# Reshaping a minibinder for a SnoaL-like protein

A tryptophan sits on a helix at one side of this binding site, with a histidine and acidic residues nearby. The target is a SnoaL-like domain-containing protein from the PVC group of bacteria, and the 77-residue minibinder meets it with two helices.

Target sequence: MTAQLPSTAAAFLRTVNEHAPAGFITLFTEDAVVDDAGREIRGREAIREWAAHDIFAANVTFEVHNVSGTDGDATITTRVDGTFDRTGLPDPLIMTFRVVGERGKVSGLTCRLPG

Starting binder: MSKEERRRELFLQLAMFDFLYRQKQLRLDSLERILEEEGGELSEEEREEIIREYRYHYDYIEEMKENYKEIMEELAQ

Structure prediction before any mutation:
């Protein structure tokens, strides 16, 4: 039995881990929304800027612990590493990413600490 | 979403706020230090990129402060 990793979730993880910002942004629909700790980042251009500064400039990588849900609404629990300042952060830093979308594109991404 | 689930979600957002706020404040301090200590060695383009990045993180923090206030108001109800 093959473990199931929804295709949009897999692409999200791969583009970050491969440090591929051009590939990353192509995953998102034109009007996609990222919710980063309650901050709404709406639209592909705003998401490009967010990812440039908060993902790729920080050399973020993921080590996946769990994926649940469906291809259109998946939740990833992952260890997050990077070159950001880790003072006061949990060690290891674990976060959840809810990836919502359809037809191989992401329309919503929600970033949270695990509950 | 139940009231209990909503409150749990709000507390998780506050925890994420603490993480991001500290991270971005440290990044702003670092960018200020770079301009102060290495500014004469930077090209005009490099200096402009630092200022743009500074503005990005500063604006992010200001927006997050507004969200934090709304969360605290909801939790107080």
């Amino acid at each position: 039995m093959t473990a199931q990793l929804p295709s949009t979730a897999a692409a999200f993880l791969r583009t970050v881990n491969e440090h591929a910002p051009a590939g990353f942004i192509t995953l998102f629909t034109e009007d996609a929304v990222v919710d980063d700790a309650g901050r709404e980042i709406r639209g592909r251009e705003a998401i490009r800027e967010w990812a440039a500064h908060d993902i790729f400039a920080a050399n973020v990588t993921f080590e996946v612990h769990n994926v649940s849900g469906t291809d259109g609404d998946a939740t990833i629990t992952t260890r997050v590493d990077g070159t950001f300042d880790r003072t006061g952060l949990p060690d290891p830093l674990i976060m959840t990413f809810r990836v919502v979308g359809e037809r191989g594109k992401v329309s919503g991404l929600t970033c949270r600490l695990p509950g | 979403m139940s009231k209990e689930e909503r409150r749990r979600e709000l507390f998780l957002q506050l925890a994420m706020f603490d993480f991001l706020y500290r991270q971005k404040q440290l990044r702003l301090d670092s960018l200020e230090r770079i301009l102060e200590e290495e500014g004469g060695e930077l090209s005009e383009e490099e200096r402009e990129e630092i200022i743009r990045e500074y503005r990005y993180h500063y604006d992010y923090i200001e927006e997050m402060k507004e969200n934090y206030k709304e969360i605290m108001e909801e939790l107080a109800q």

All structures and binding effects here come from a prediction model, with nothing measured in a laboratory. A script picks each round's mutations and applies them to the baseline, the best design so far. Mutations are always in the binder.

## Round 1: M to L at position 16, F to Q at position 17

On the binder's first helix, M16 rests against target A37, M95 and L113, while F17 has no steady partner. What do leucine and glutamine change?

Result: A predicted gain, and both mutations enter the baseline. L16 keeps the old contacts and adds target R112, Q17 hydrogen-bonds to the A37 backbone, and binder Q13 now meets A37. Either mutation could be responsible.

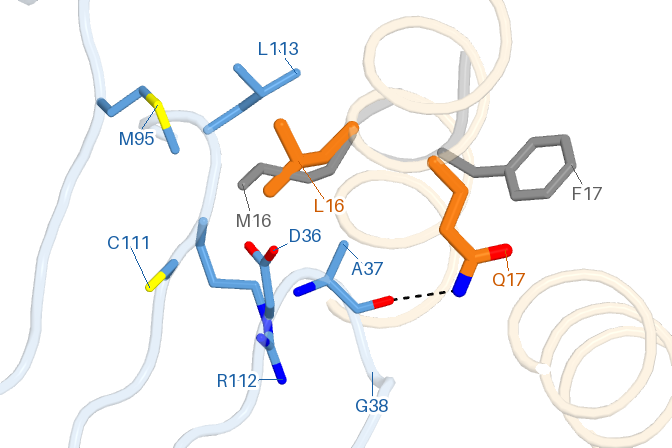
M to L at position 16 and F to Q at position 17 near target A37, M95 and L113, with old side chains gray, new ones orange and target residues blue. The close-ups each come from a single predicted structure, whose polar contacts are dashed; the description keeps to bonds found in a majority of the models.

## Round 2: L to F at position 12, Y to M at position 56

L12 grazes target L113, P114 and G115. On the second helix, Y56 lies against target E49, W50, H53 and D54, hydrogen-bonding to D54. Can the aromatic ring move between these positions?

Result: A large predicted loss, with no reliable placement of the binder. Methionine lacks tyrosine's ring and hydroxyl, a plausible cause, though F12 may contribute.

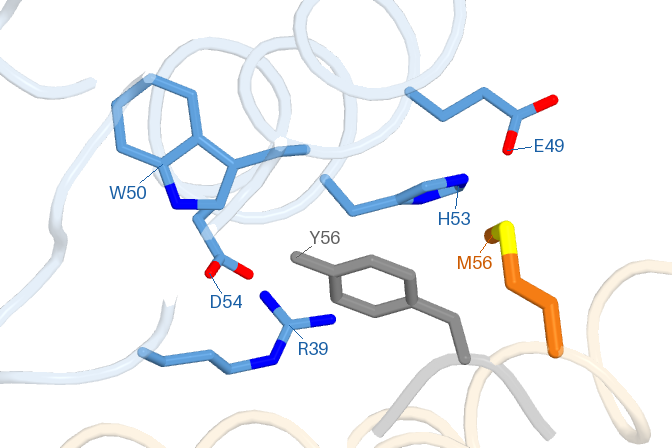
Y to M at position 56, with target W50, H53 and D54.

## Round 3: Y to N at position 56, H to K at position 57

Y56 and H57 both touch target H53. How do asparagine and lysine fare there?

Result: The calculation strongly disfavors the pair and settles on no clear pose. Asparagine can hydrogen-bond but probably cannot cover tyrosine's surface. Lysine's share is unknown.

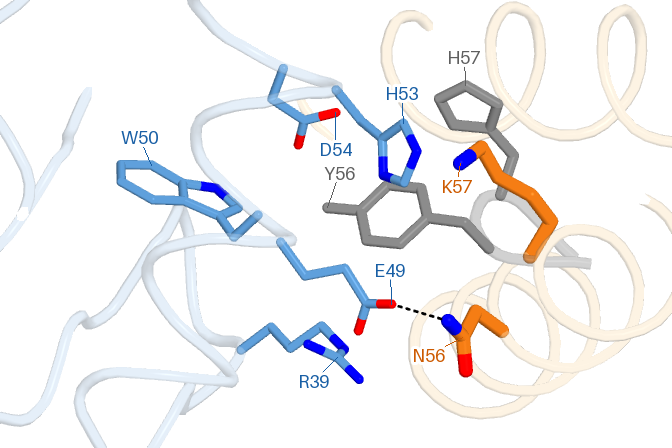
Y to N at position 56 and H to K at position 57, with target W50, H53 and D54.

## Round 4: Q to A at position 17, R to E at position 22

Q17 bonds to the target's A37 backbone, and R22 only brushes target T87. What follows from shortening one and reversing the other's charge?

Result: Predicted affinity is lower. A17 and E22 make only faint contacts, and binder Q13 leaves A37. The missing hydrogen bond may matter, as may the charge.

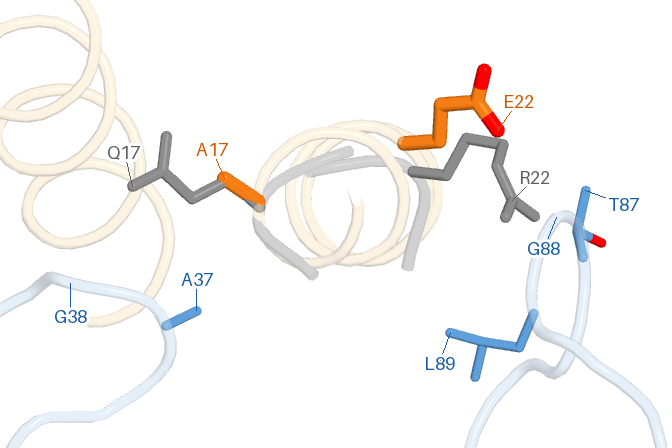
Q to A at position 17 and R to E at position 22, with target A37 and T87.

## Round 5: L to K at position 26

L26 leans on D85 in a target loop. Does a positive charge suit this acidic neighbor?

Result: The ranking is about level, so L26 stays. K26 forms a salt bridge with D85, and binder R8 reaches target G115. The cost of shedding water may offset the bridge.

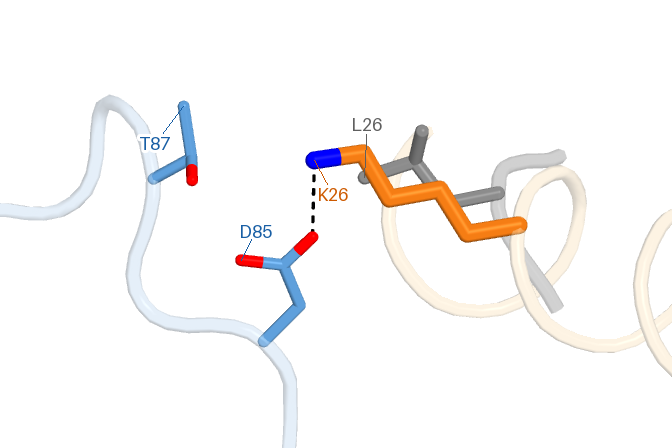
L to K at position 26, with target D85 and T87.

## Round 6: Q to E at position 13

Q13 touches target A37 and R112. What does an acid do beside that arginine?

Result: The predicted effect is negative. E13 keeps A37 but loses R112 and forms no salt bridge, suggesting that its charge goes uncompensated.

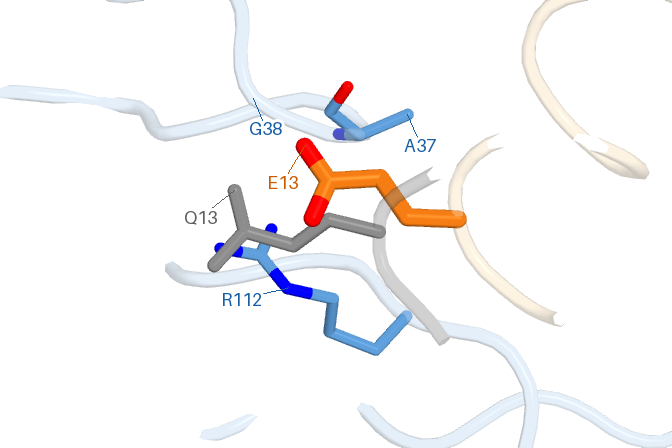
Q to E at position 13, with target A37 and R112.

## Round 7: R to K at position 22, Y to K at position 60

R22 skims target T87, while Y60 hydrogen-bonds to target D36 and lies against R39. Can lysine stand in for both?

Result: This design ranks far lower. K22 still skims T87, but K60 loses the D36 bond and puts a positive charge near R39, the likelier problem. Binder M64 takes over E63's packing against R39.

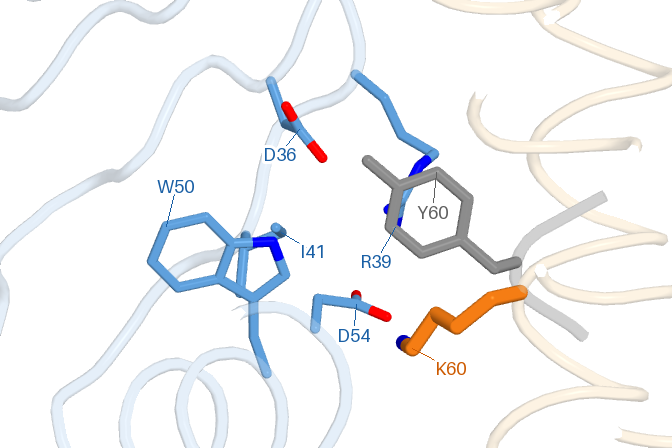
Y to K at position 60, with target D36 and R39.

## Round 8: L to D at position 16

L16 nestles among target A37, M95, R112 and L113. Is aspartate compatible with these neighbors?

Result: Predicted affinity falls sharply, and the binder's position becomes uncertain. Despite R112, this patch is mostly nonpolar, so burying a charge here is probably costly.

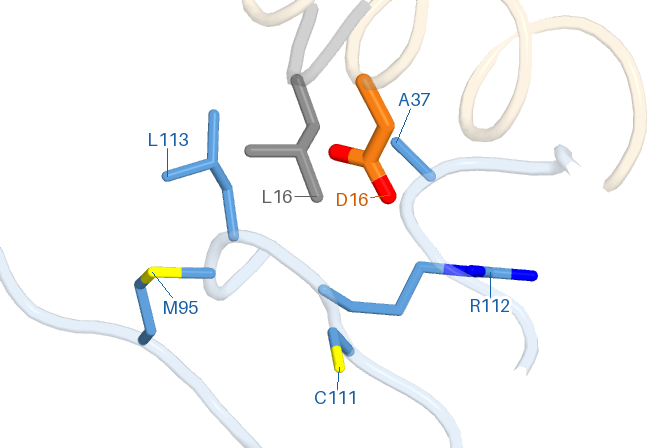
L to D at position 16, with target A37, M95, R112 and L113.

## Round 9: Q to F at position 13, Y to W at position 60

Q13 contacts target A37 and R112, and Y60 contacts target D36 and R39. What happens when both grow?

Result: The pair is heavily disfavored by the calculation, which yields no dependable complex. Either ring might crowd the interface, and tryptophan also lacks tyrosine's hydroxyl.

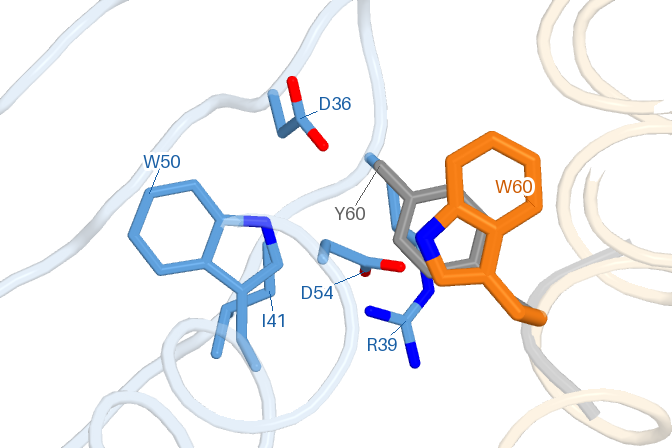
Y to W at position 60, with target D36 and R39.

## Round 10: Q to I at position 13

Q13 still sits against target A37 and R112. How does a branched, nonpolar residue compare?

Result: Predicted affinity is higher, and I13 joins the baseline. It keeps both partners, while binder Y60 adds a hydrogen bond to the target's D36 backbone. Compact hydrocarbon may suit alanine and arginine's stalk better than glutamine, glutamate or a bulky ring.

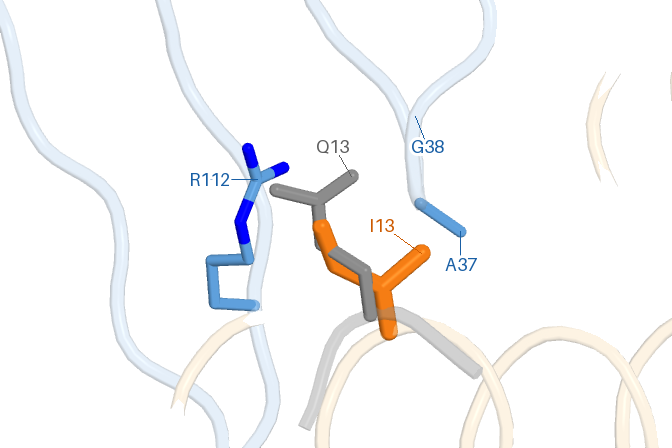
Q to I at position 13, with target A37 and R112.

## Round 11: L to R at position 26, E to Q at position 53

L26 touches target D85, and binder E53 touches target H53. What comes of adding a positive charge and removing a negative one?

Result: There is little predicted change, and the baseline stands. R26 forms a salt bridge with D85 and contacts target T87, while Q53 scarcely reaches H53. As with lysine, the bridge brings no evident benefit.

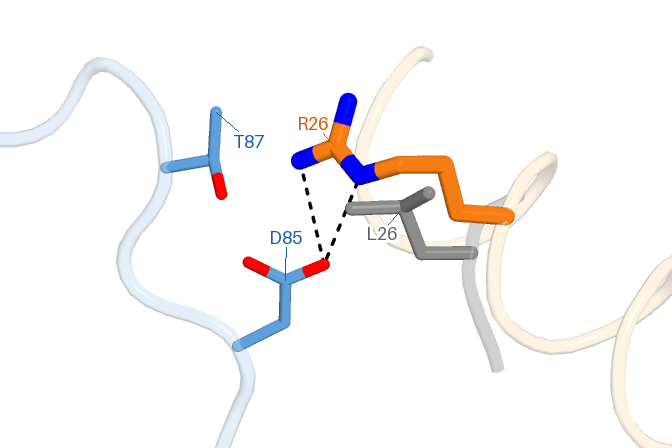
L to R at position 26, with target D85 and T87.

## Round 12: Y to E at position 60

Y60 bonds to the side chain and backbone of target D36 and rests on R39. Can glutamate take its place?

Result: The predicted effect is strongly negative. E60 pairs with R39 but gives up D36 and sits near the like charge of target D54. Binder Y56 loses its D54 bond, and binder E9 its salt bridge to R112. Tyrosine's ring and hydroxyl together seem hard to replace.

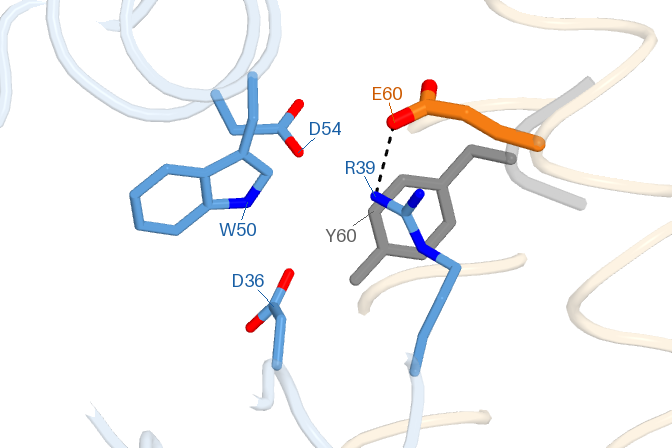
Y to E at position 60, with target D36, R39 and D54.

## Round 13: F to Y at position 19, K to E at position 24

F19 covers target loop residues G88, L89 and P90, and K24 forms a salt bridge with target D54. What do a hydroxyl and a charge reversal do?

Result: The design ranks much lower, without a trustworthy pose. Repulsion between E24 and D54 is a reasonable guess, though Y19 is not tested alone.

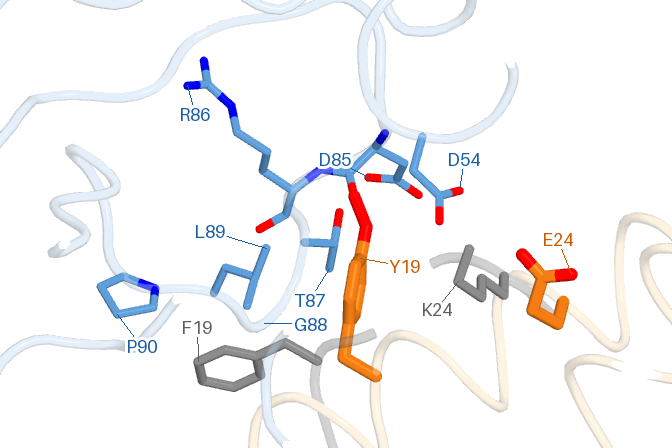
F to Y at position 19 and K to E at position 24, with target D54, L89 and P90.

## Round 14: L to N at position 12, F to I at position 19

L12 lightly touches target L113 through G115, and F19 lies over G88 through P90. How do asparagine and isoleucine fit?

Result: The calculation favors the pair, which is carried forward. N12 meets target R112 and L113 and hydrogen-bonds to the L113 backbone. I19 contacts P90, L93 and L113, while binder R22 reaches L89 and binder N67 leaves G38. The new bond, the nonpolar packing or both could explain the gain.

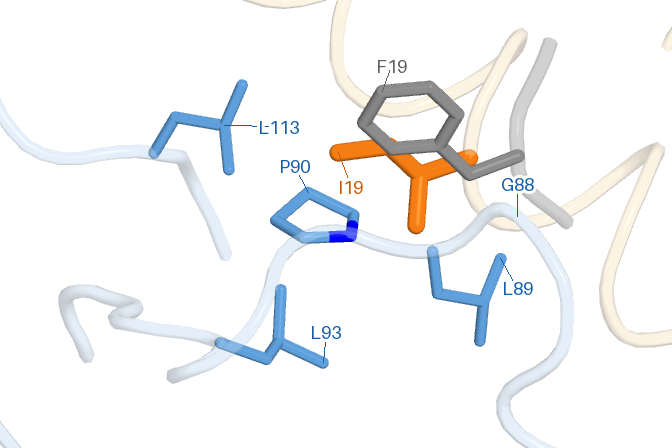
F to I at position 19, with target P90, L93 and L113.

## Round 15: Q to H at position 17, K to P at position 24

Q17 bonds to the target's A37 backbone, and K24 pairs with target D54. Can histidine and proline substitute?

Result: The predicted loss is large. H17 preserves the hydrogen bond, but P24 has no steady contact, and binder I19 and Q23 lose target L93 and F84. Proline removes the salt bridge and may also distort the helix.

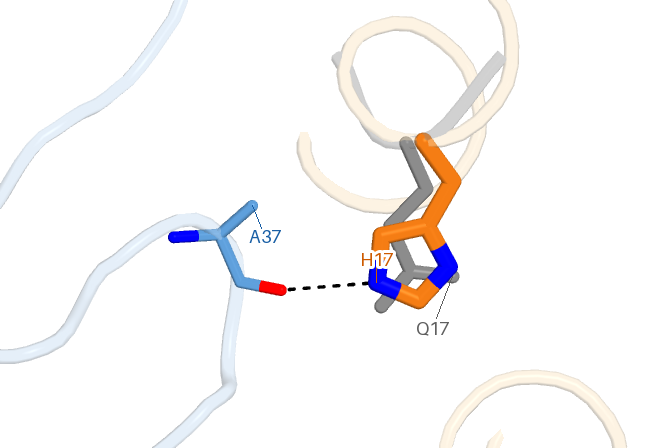
Q to H at position 17, with target A37.

## Round 16: R to H at position 22, K to I at position 24

R22 now bonds to the target's T87 backbone and touches G88 and L89, while K24 pairs with D54. What if neither long, basic side chain remains?

Result: Predicted affinity is far lower. Neither replacement holds a target contact, and binder Y60 loses its bond to the D36 backbone. The lost salt bridge is again a suspect, alongside R22's lost loop contacts.

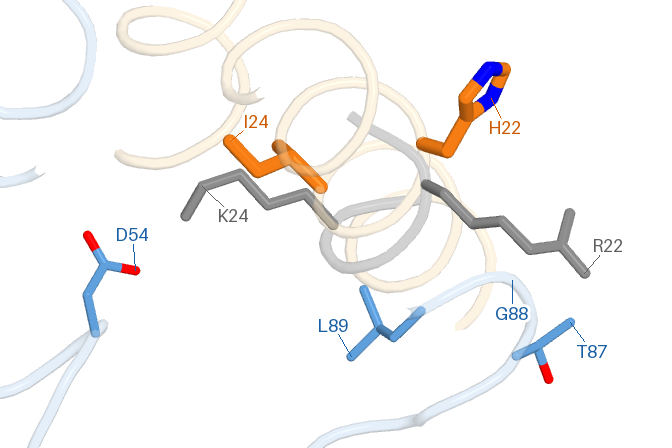
R to H at position 22 and K to I at position 24, with target D54, T87 and L89.

## What this target wants

The best design is the one from round 14, carrying N12, I13, L16, Q17 and I19. It ranks far above the start, with a confidently predicted interface.

Final binder: MSKEERRRELFNILALQDILYRQKQLRLDSLERILEEEGGELSEEEREEIIREYRYHYDYIEEMKENYKEIMEELAQ

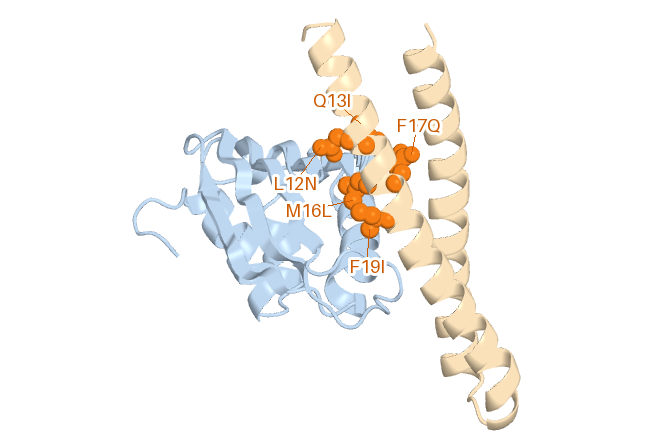
The final complex, with the target pale blue, the binder pale orange and side chains that differ from the start as orange spheres.

On the first helix, the predictions favor aliphatic residues at binder positions 13, 16 and 19, facing target A37, M95, L93, R112 and L113. Around them, N12, Q17 and R22 hydrogen-bond to the target's backbone, although none is tested alone.

They also favor keeping binder Y56 against target W50, H53 and D54, and Y60 against D36 and R39. A positive residue at 24 appears useful for reaching D54. The evidence for 56 and 24 comes only from paired mutations. Position 26 accepts leucine, lysine or arginine.

The calculations argue against acids at 13, 16 and 60, and against trading either of those tyrosines away. A nearby opposite charge is not enough to justify a mutation, since the salt bridges introduced at 26 and 60 bring no predicted gain.